Designing a minibinder against a LysR substrate-binding domain

The target is a LysR substrate binding domain-containing protein from Duganella sacchari, and the binder has 63 residues.

Target sequence: MRHAFGLIADAERAIQGQDGELRGKVRLSVPTTYGHYRLPALLQPFMARHPQVSIELSISNRNVDLVAEGYDMAIRLGELADSGLAAKRLGDEAVCLVASPDYLKRAGTPQNLEQLGRHACLPFIMPSSGRQAPWLLHVDGQDIDWLAPARMLVSDDVLGVVSLAQQGLGICQTYHFVAQERLNSG

Starting binder: PPRRRPGTVWIEKPLPPREGMRLVERVRLDDEEDALSLVLAAVLDGARIEFDDDTNIFSIYRN

The site spans both strands and helices. The binder's first strand makes backbone hydrogen bonds with target segments A74 to G78 and A86 to E93. Its helix lies against a mostly nonpolar surface that includes target I8, I15, V26, L42, F46 and M73.

Every structure and binding effect described here is predicted by computation, and none is measured. Each trial changes the best design so far, called the template, and is compared with it.

Trial 1. L15F+L44M+D53K ranks far worse. No reliable pose emerges, so only the old contacts offer clues. Binder L15 touches target A86, L44 nestles among target L22, V26, F46 and V53, and D53 forms a salt bridge with target K88. Lysine at 53 would replace that attraction with repulsion, a plausible culprit among the three.

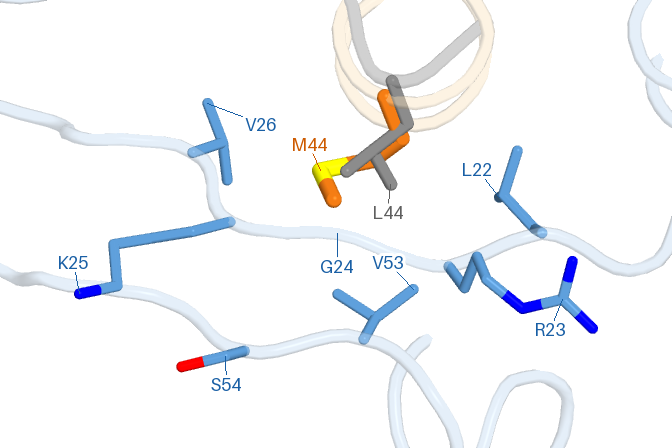
L44M near target L22, V26 and V53, with the old side chain gray, the new one orange and target residues blue. Each close-up shows one of several predicted models, with close polar atoms joined by dashes; some don't hold up in repeat predictions, and the text doesn't count them.

Trial 2. R5Y+E12W+D45E ranks about level with the template, which stays. The pose shifts: binder position 12 gives up its salt bridge with target R76 and lies against M73 and A86 to K88. Binder Y5 reaches target Y175, and E45 moves from target I15 to L22. New contacts may simply offset lost ones.

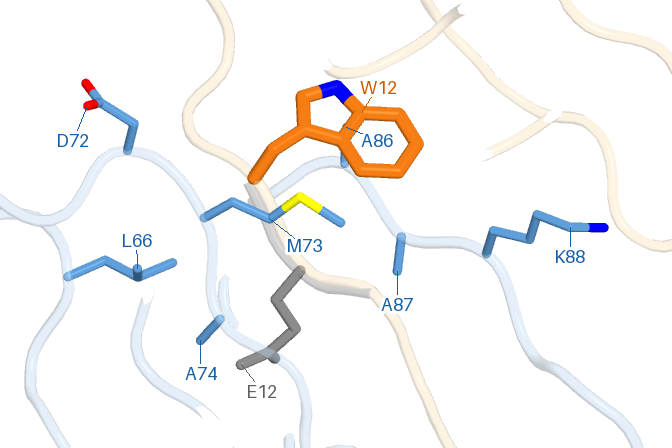
E12W beside target M73, A86, A87 and K88.

Trial 3. With V9Y+R28Y+E32Y, the design ranks worse. Binder Y9 keeps valine's contacts and adds target P31, T33 and I75, while position 28 contributes little either way. Binder Y32 loses glutamate's salt bridge with target R38 and hydrogen bond with Y34, which may outweigh the extra packing.

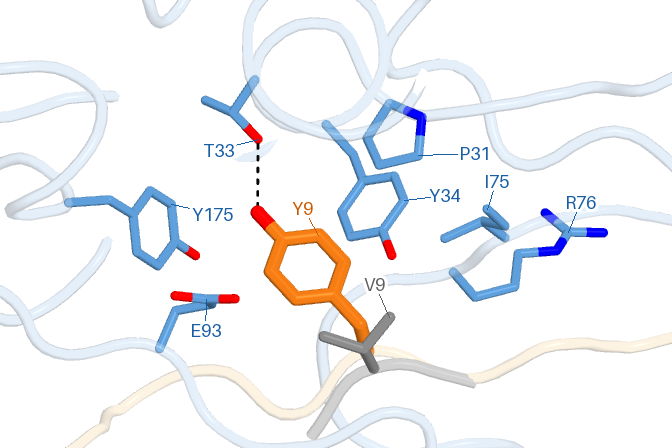
V9Y among target P31, T33, Y34 and I75.

Trial 4. T8V+K13R+D45L makes no real difference, so the template is kept. Valine lacks the hydroxyl of binder T8, and the hydrogen bond to target D92 disappears, as do several along the strand's backbone. Binder R13 adds contact with target D72, and L45 with Q16 and L22, perhaps compensating.

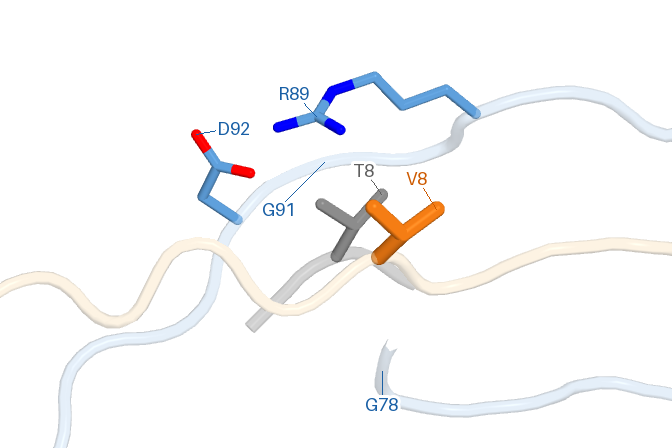
T8V next to target G78, R89 and D92.

Trial 5. R28Q+I49F+I60T ranks worse. Binder Q28 makes no lasting contact, and the smaller, polar T60 retains target I15 but loses A11. Binder F49 reaches target A86 and A87 while binder L15 loses A86, so the ring may displace existing packing.

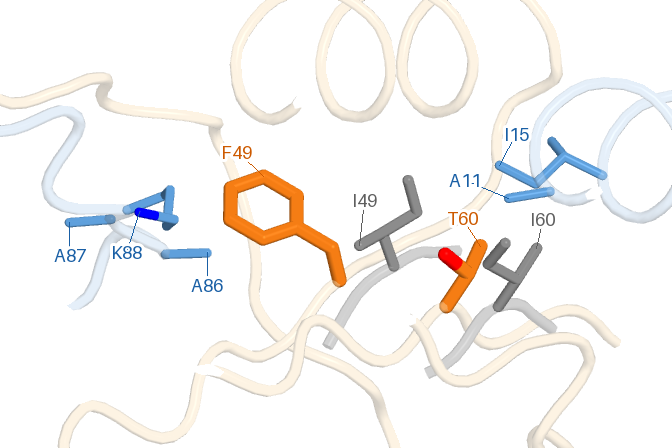
I60T and I49F with target A11, I15, A86 and A87.

Trial 6. W10M+L29W+S37W also ranks worse. Binder W10 lies across target L80 and A87 to R89, whereas M10 takes up the contacts of its neighbor I11, suggesting that the strand slips without the ring. Binder W29 only grazes the target, and W37 covers more surface but loses serine's hydrogen bond to target R49.

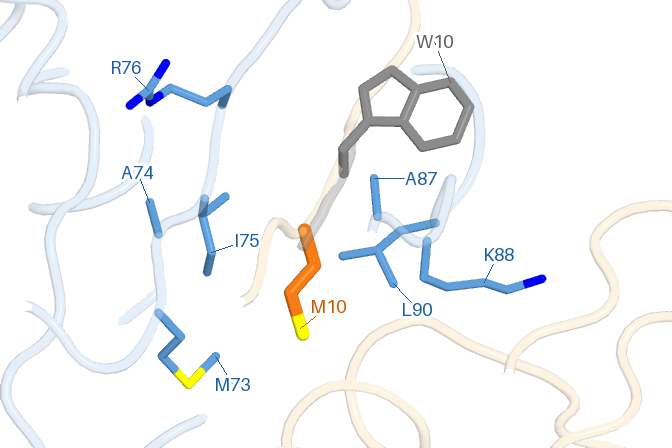
W10M near target M73, R76, K88 and L90.

Trial 7. The ranking holds steady with V9M+I11V+D34N, and the template remains. Binder M9 still meets target Y34, L77 and L90, V11 still meets M73 and L90, and N34 still touches I8. Both strand positions keep their backbone hydrogen bonds and seem to tolerate modest nonpolar swaps.

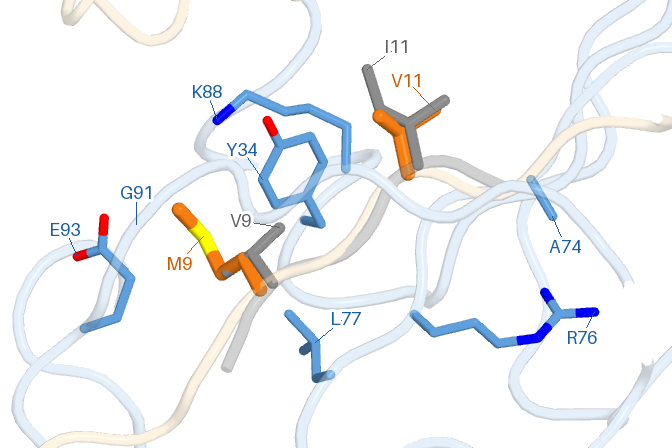
V9M and I11V with target Y34, L77, K88 and E93.

Trial 8. R5E+E32K+L40N ranks far worse, and no dependable complex is predicted. In the template, binder R5 touches target L136, E32 pairs with target R38, and L40 rests against V26, F46 and M73. A positive charge facing R38 and a polar amide in that oily patch are both likely liabilities.

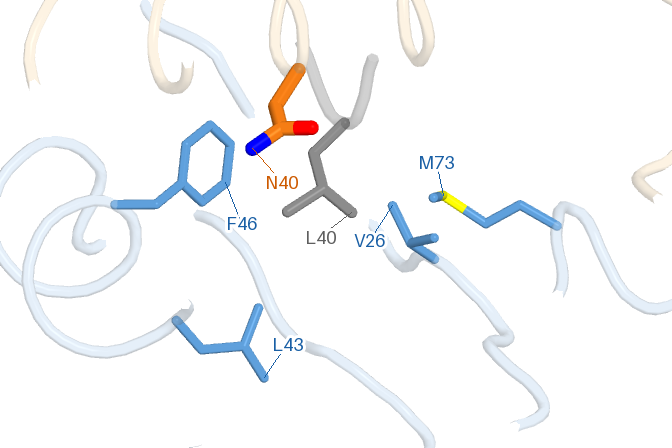
L40N laid onto the template's pose, near target V26, F46 and M73.

Trial 9. V24I+E25D+L44I leaves the ranking essentially unchanged and is not carried forward. Binder I24 touches target A14 as valine does, while the shorter D25 only brushes it. Binder I44 preserves nearly all of leucine's contacts, including target F46, as might be expected of an equally large nonpolar side chain.

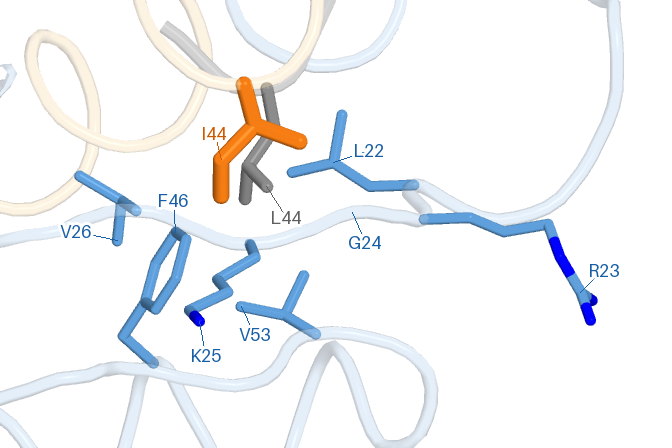
L44I among target L22, V26, F46 and V53.

Trial 10. E25L+E32L+L44Q ranks far worse. The binder has no trustworthy placement, leaving the effect on target A14, next to binder 25, unknown. Leucine at binder 32 cannot form the salt bridge to target R38, and glutamine at 44 would bring a polar group into a hydrophobic pocket. Either could be responsible.

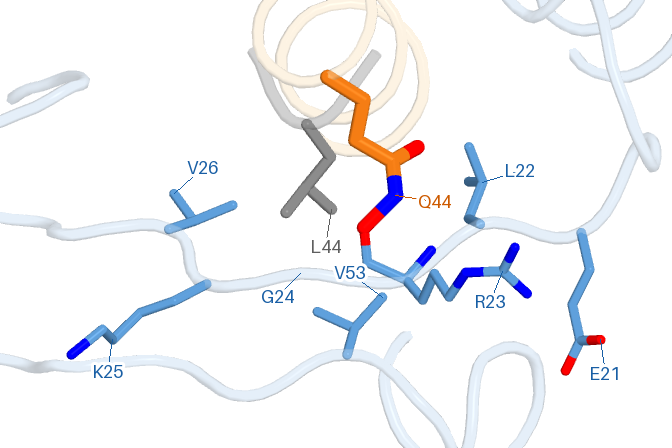
L44Q near target L22, G24, V26 and V53.

Trial 11. The design ranks worse with V24M+L40M+D53W. Binder M24 hardly reaches target A14, and M40 exchanges target V26 for L43. Binder W53 stays beside target K88 and R89 but loses both the salt bridge and the hydrogen bond, suggesting that bulk is a poor substitute for an acid here.

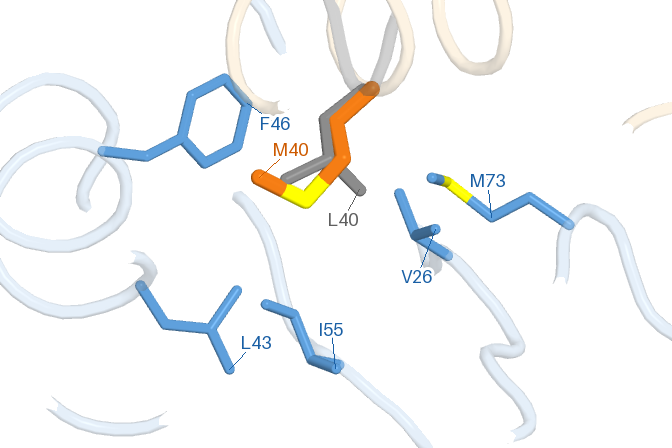
L40M with target V26, L43, F46 and M73.

Trial 12. K13A+D34E+A35R ranks better and becomes the template. Binder A13 loses contact with target M73 but keeps its backbone bond to A86, and E34 still touches target I8. Where alanine scarcely reaches, binder R35 lies against target L90 and hydrogen bonds to the backbone of R89, despite their like charges. Binder D53 also gains a salt bridge with R89. These new polar links may explain the gain, though no change is tested alone.

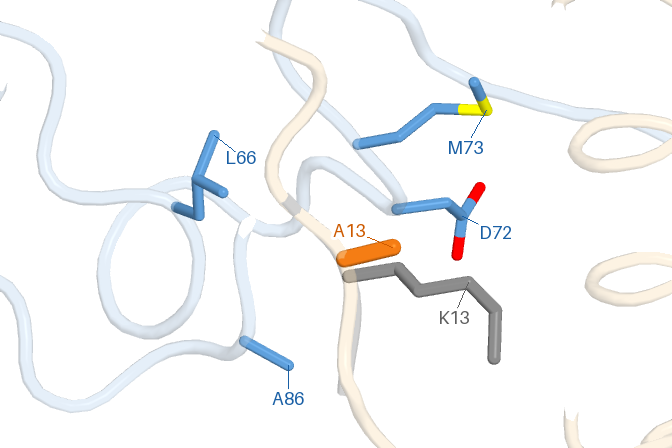
K13A near target D72, M73 and A86.

Trial 13. E12W+L15V+I49V ranks worse than the new template. Binder W12 stays in glutamate's place, adding contact with target A81 and A87 but forfeiting the salt bridge with R76 and a hydrogen bond with S83. Binder V15 and V49 keep their partners, target A86 and K88, so the lost polar bonds are the most visible cost.

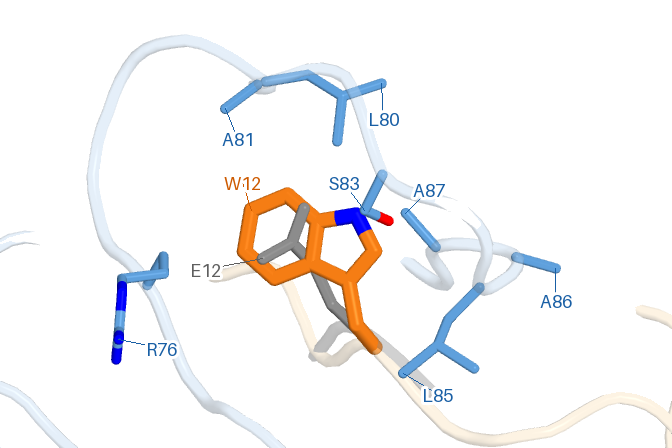
E12W among target R76, L80, S83 and L85.

Trial 14. E12W+P14V+L15V ranks better and is carried forward. The binder's strand slides by two residues, so W12 occupies the former place of W10, across target L80 and A87 to R89. Binder V14 forms a backbone hydrogen bond with target A74 and touches L80 and L85, while V15 bonds with A86. Binder R4 and R5 gain salt bridges with target D143 and D92.

Compared with trial 13, this design has P14V and lacks I49V. Proline has no backbone NH to donate, so replacing it plausibly lets the strand pair in this new register.

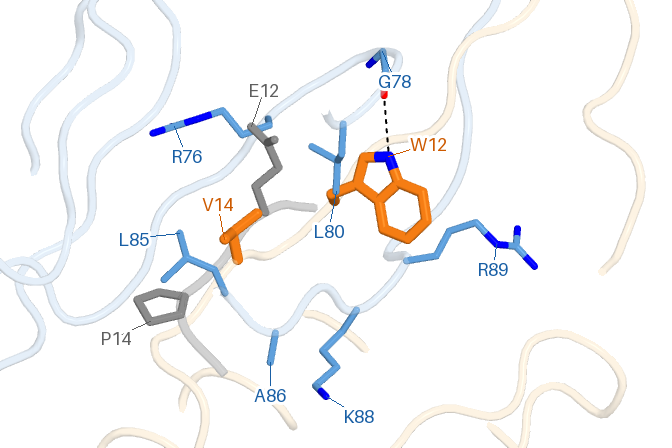
E12W and P14V near target R76, L80, L85 and K88, with the old binder laid onto the new pose.

Trial 15. P16L+D45A+A47L ranks better, giving a new template. Binder L16 makes solid contact with target L66, which proline only skims. Binder A45 largely withdraws from target I15, while the larger L47 stays against it, and binder E50 gains a salt bridge with target K88. Added nonpolar packing and one less acid beside I15 may both help.

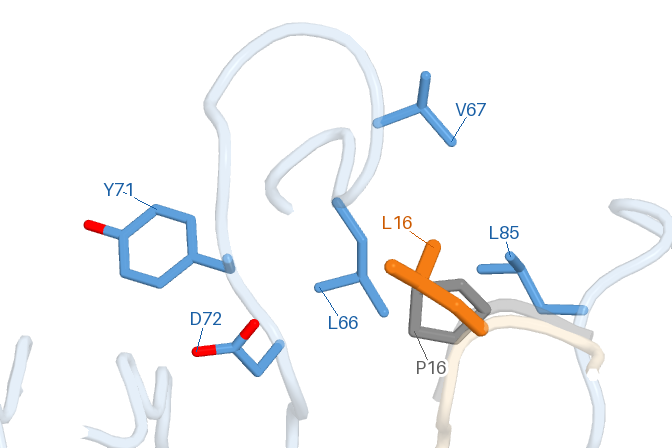
P16L near target L66, D72 and L85.

Trial 16. P6Q+L38Q+L44V ranks worse. Binder Q6 adds a hydrogen bond to the backbone of target G141, but Q38 loses leucine's contacts with target I8 and I15. The shorter V44 no longer reaches target F46, and neither does binder S37. A looser fit of the helix probably costs more than the loop gains.

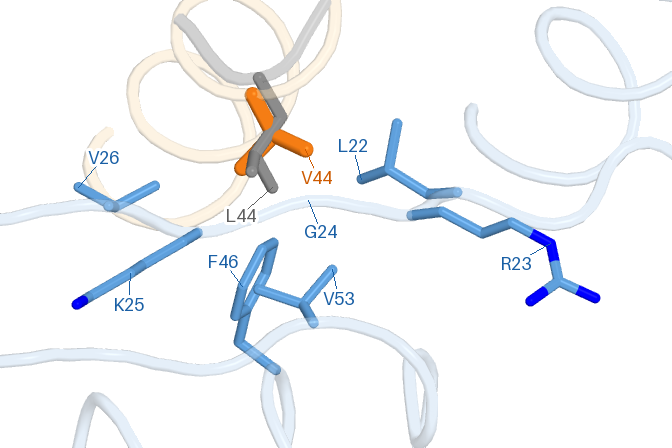
L44V with target L22, V26, F46 and V53.

The best design overall comes from trial 15 and combines the changes of trials 12, 14 and 15. It ranks far better than the start, and its interface is predicted with confidence.

Final binder: PPRRRPGTVWIWAVVLPREGMRLVERVRLDDEEERLSLVLAAVLAGLRIEFDDDTNIFSIYRN

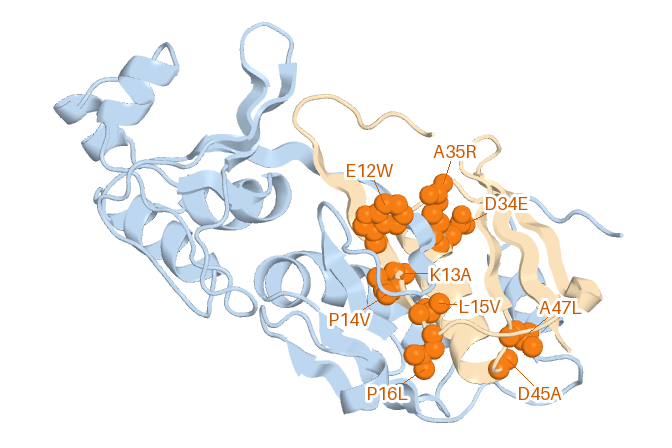
The whole final complex, with the target pale blue, the binder pale orange and side chains that differ from the start as orange spheres.

Because the changes come in groups, the lessons for single positions are inferences. The predictions favor a binder strand that hydrogen bonds along both target segments, without a proline at binder 14. In the final register, it carries a nonpolar residue at 11 against target Y34, L77 and L90, tryptophan at 12 across L80 and K88, small nonpolar residues at 13 to 15, and leucine at 16 against L66. That tryptophan appears to pay off only when the strand seats it in this spot.

On the binder's helix, the predictions favor leucine at 38 against target I8 and I15, leucine at 40 against F46 and M73, and leucine or isoleucine at 44 against V26, F46 and V53. Around this core they favor glutamate at binder 32 for target R38, acids at 50 and 53 for K88 and R89, and arginine at 35 reaching the R89 backbone. What they suggest avoiding is a polar side chain at binder 38, 40 or 44, a shorter one at 44, and removing or reversing the negative charge at 32 or 53.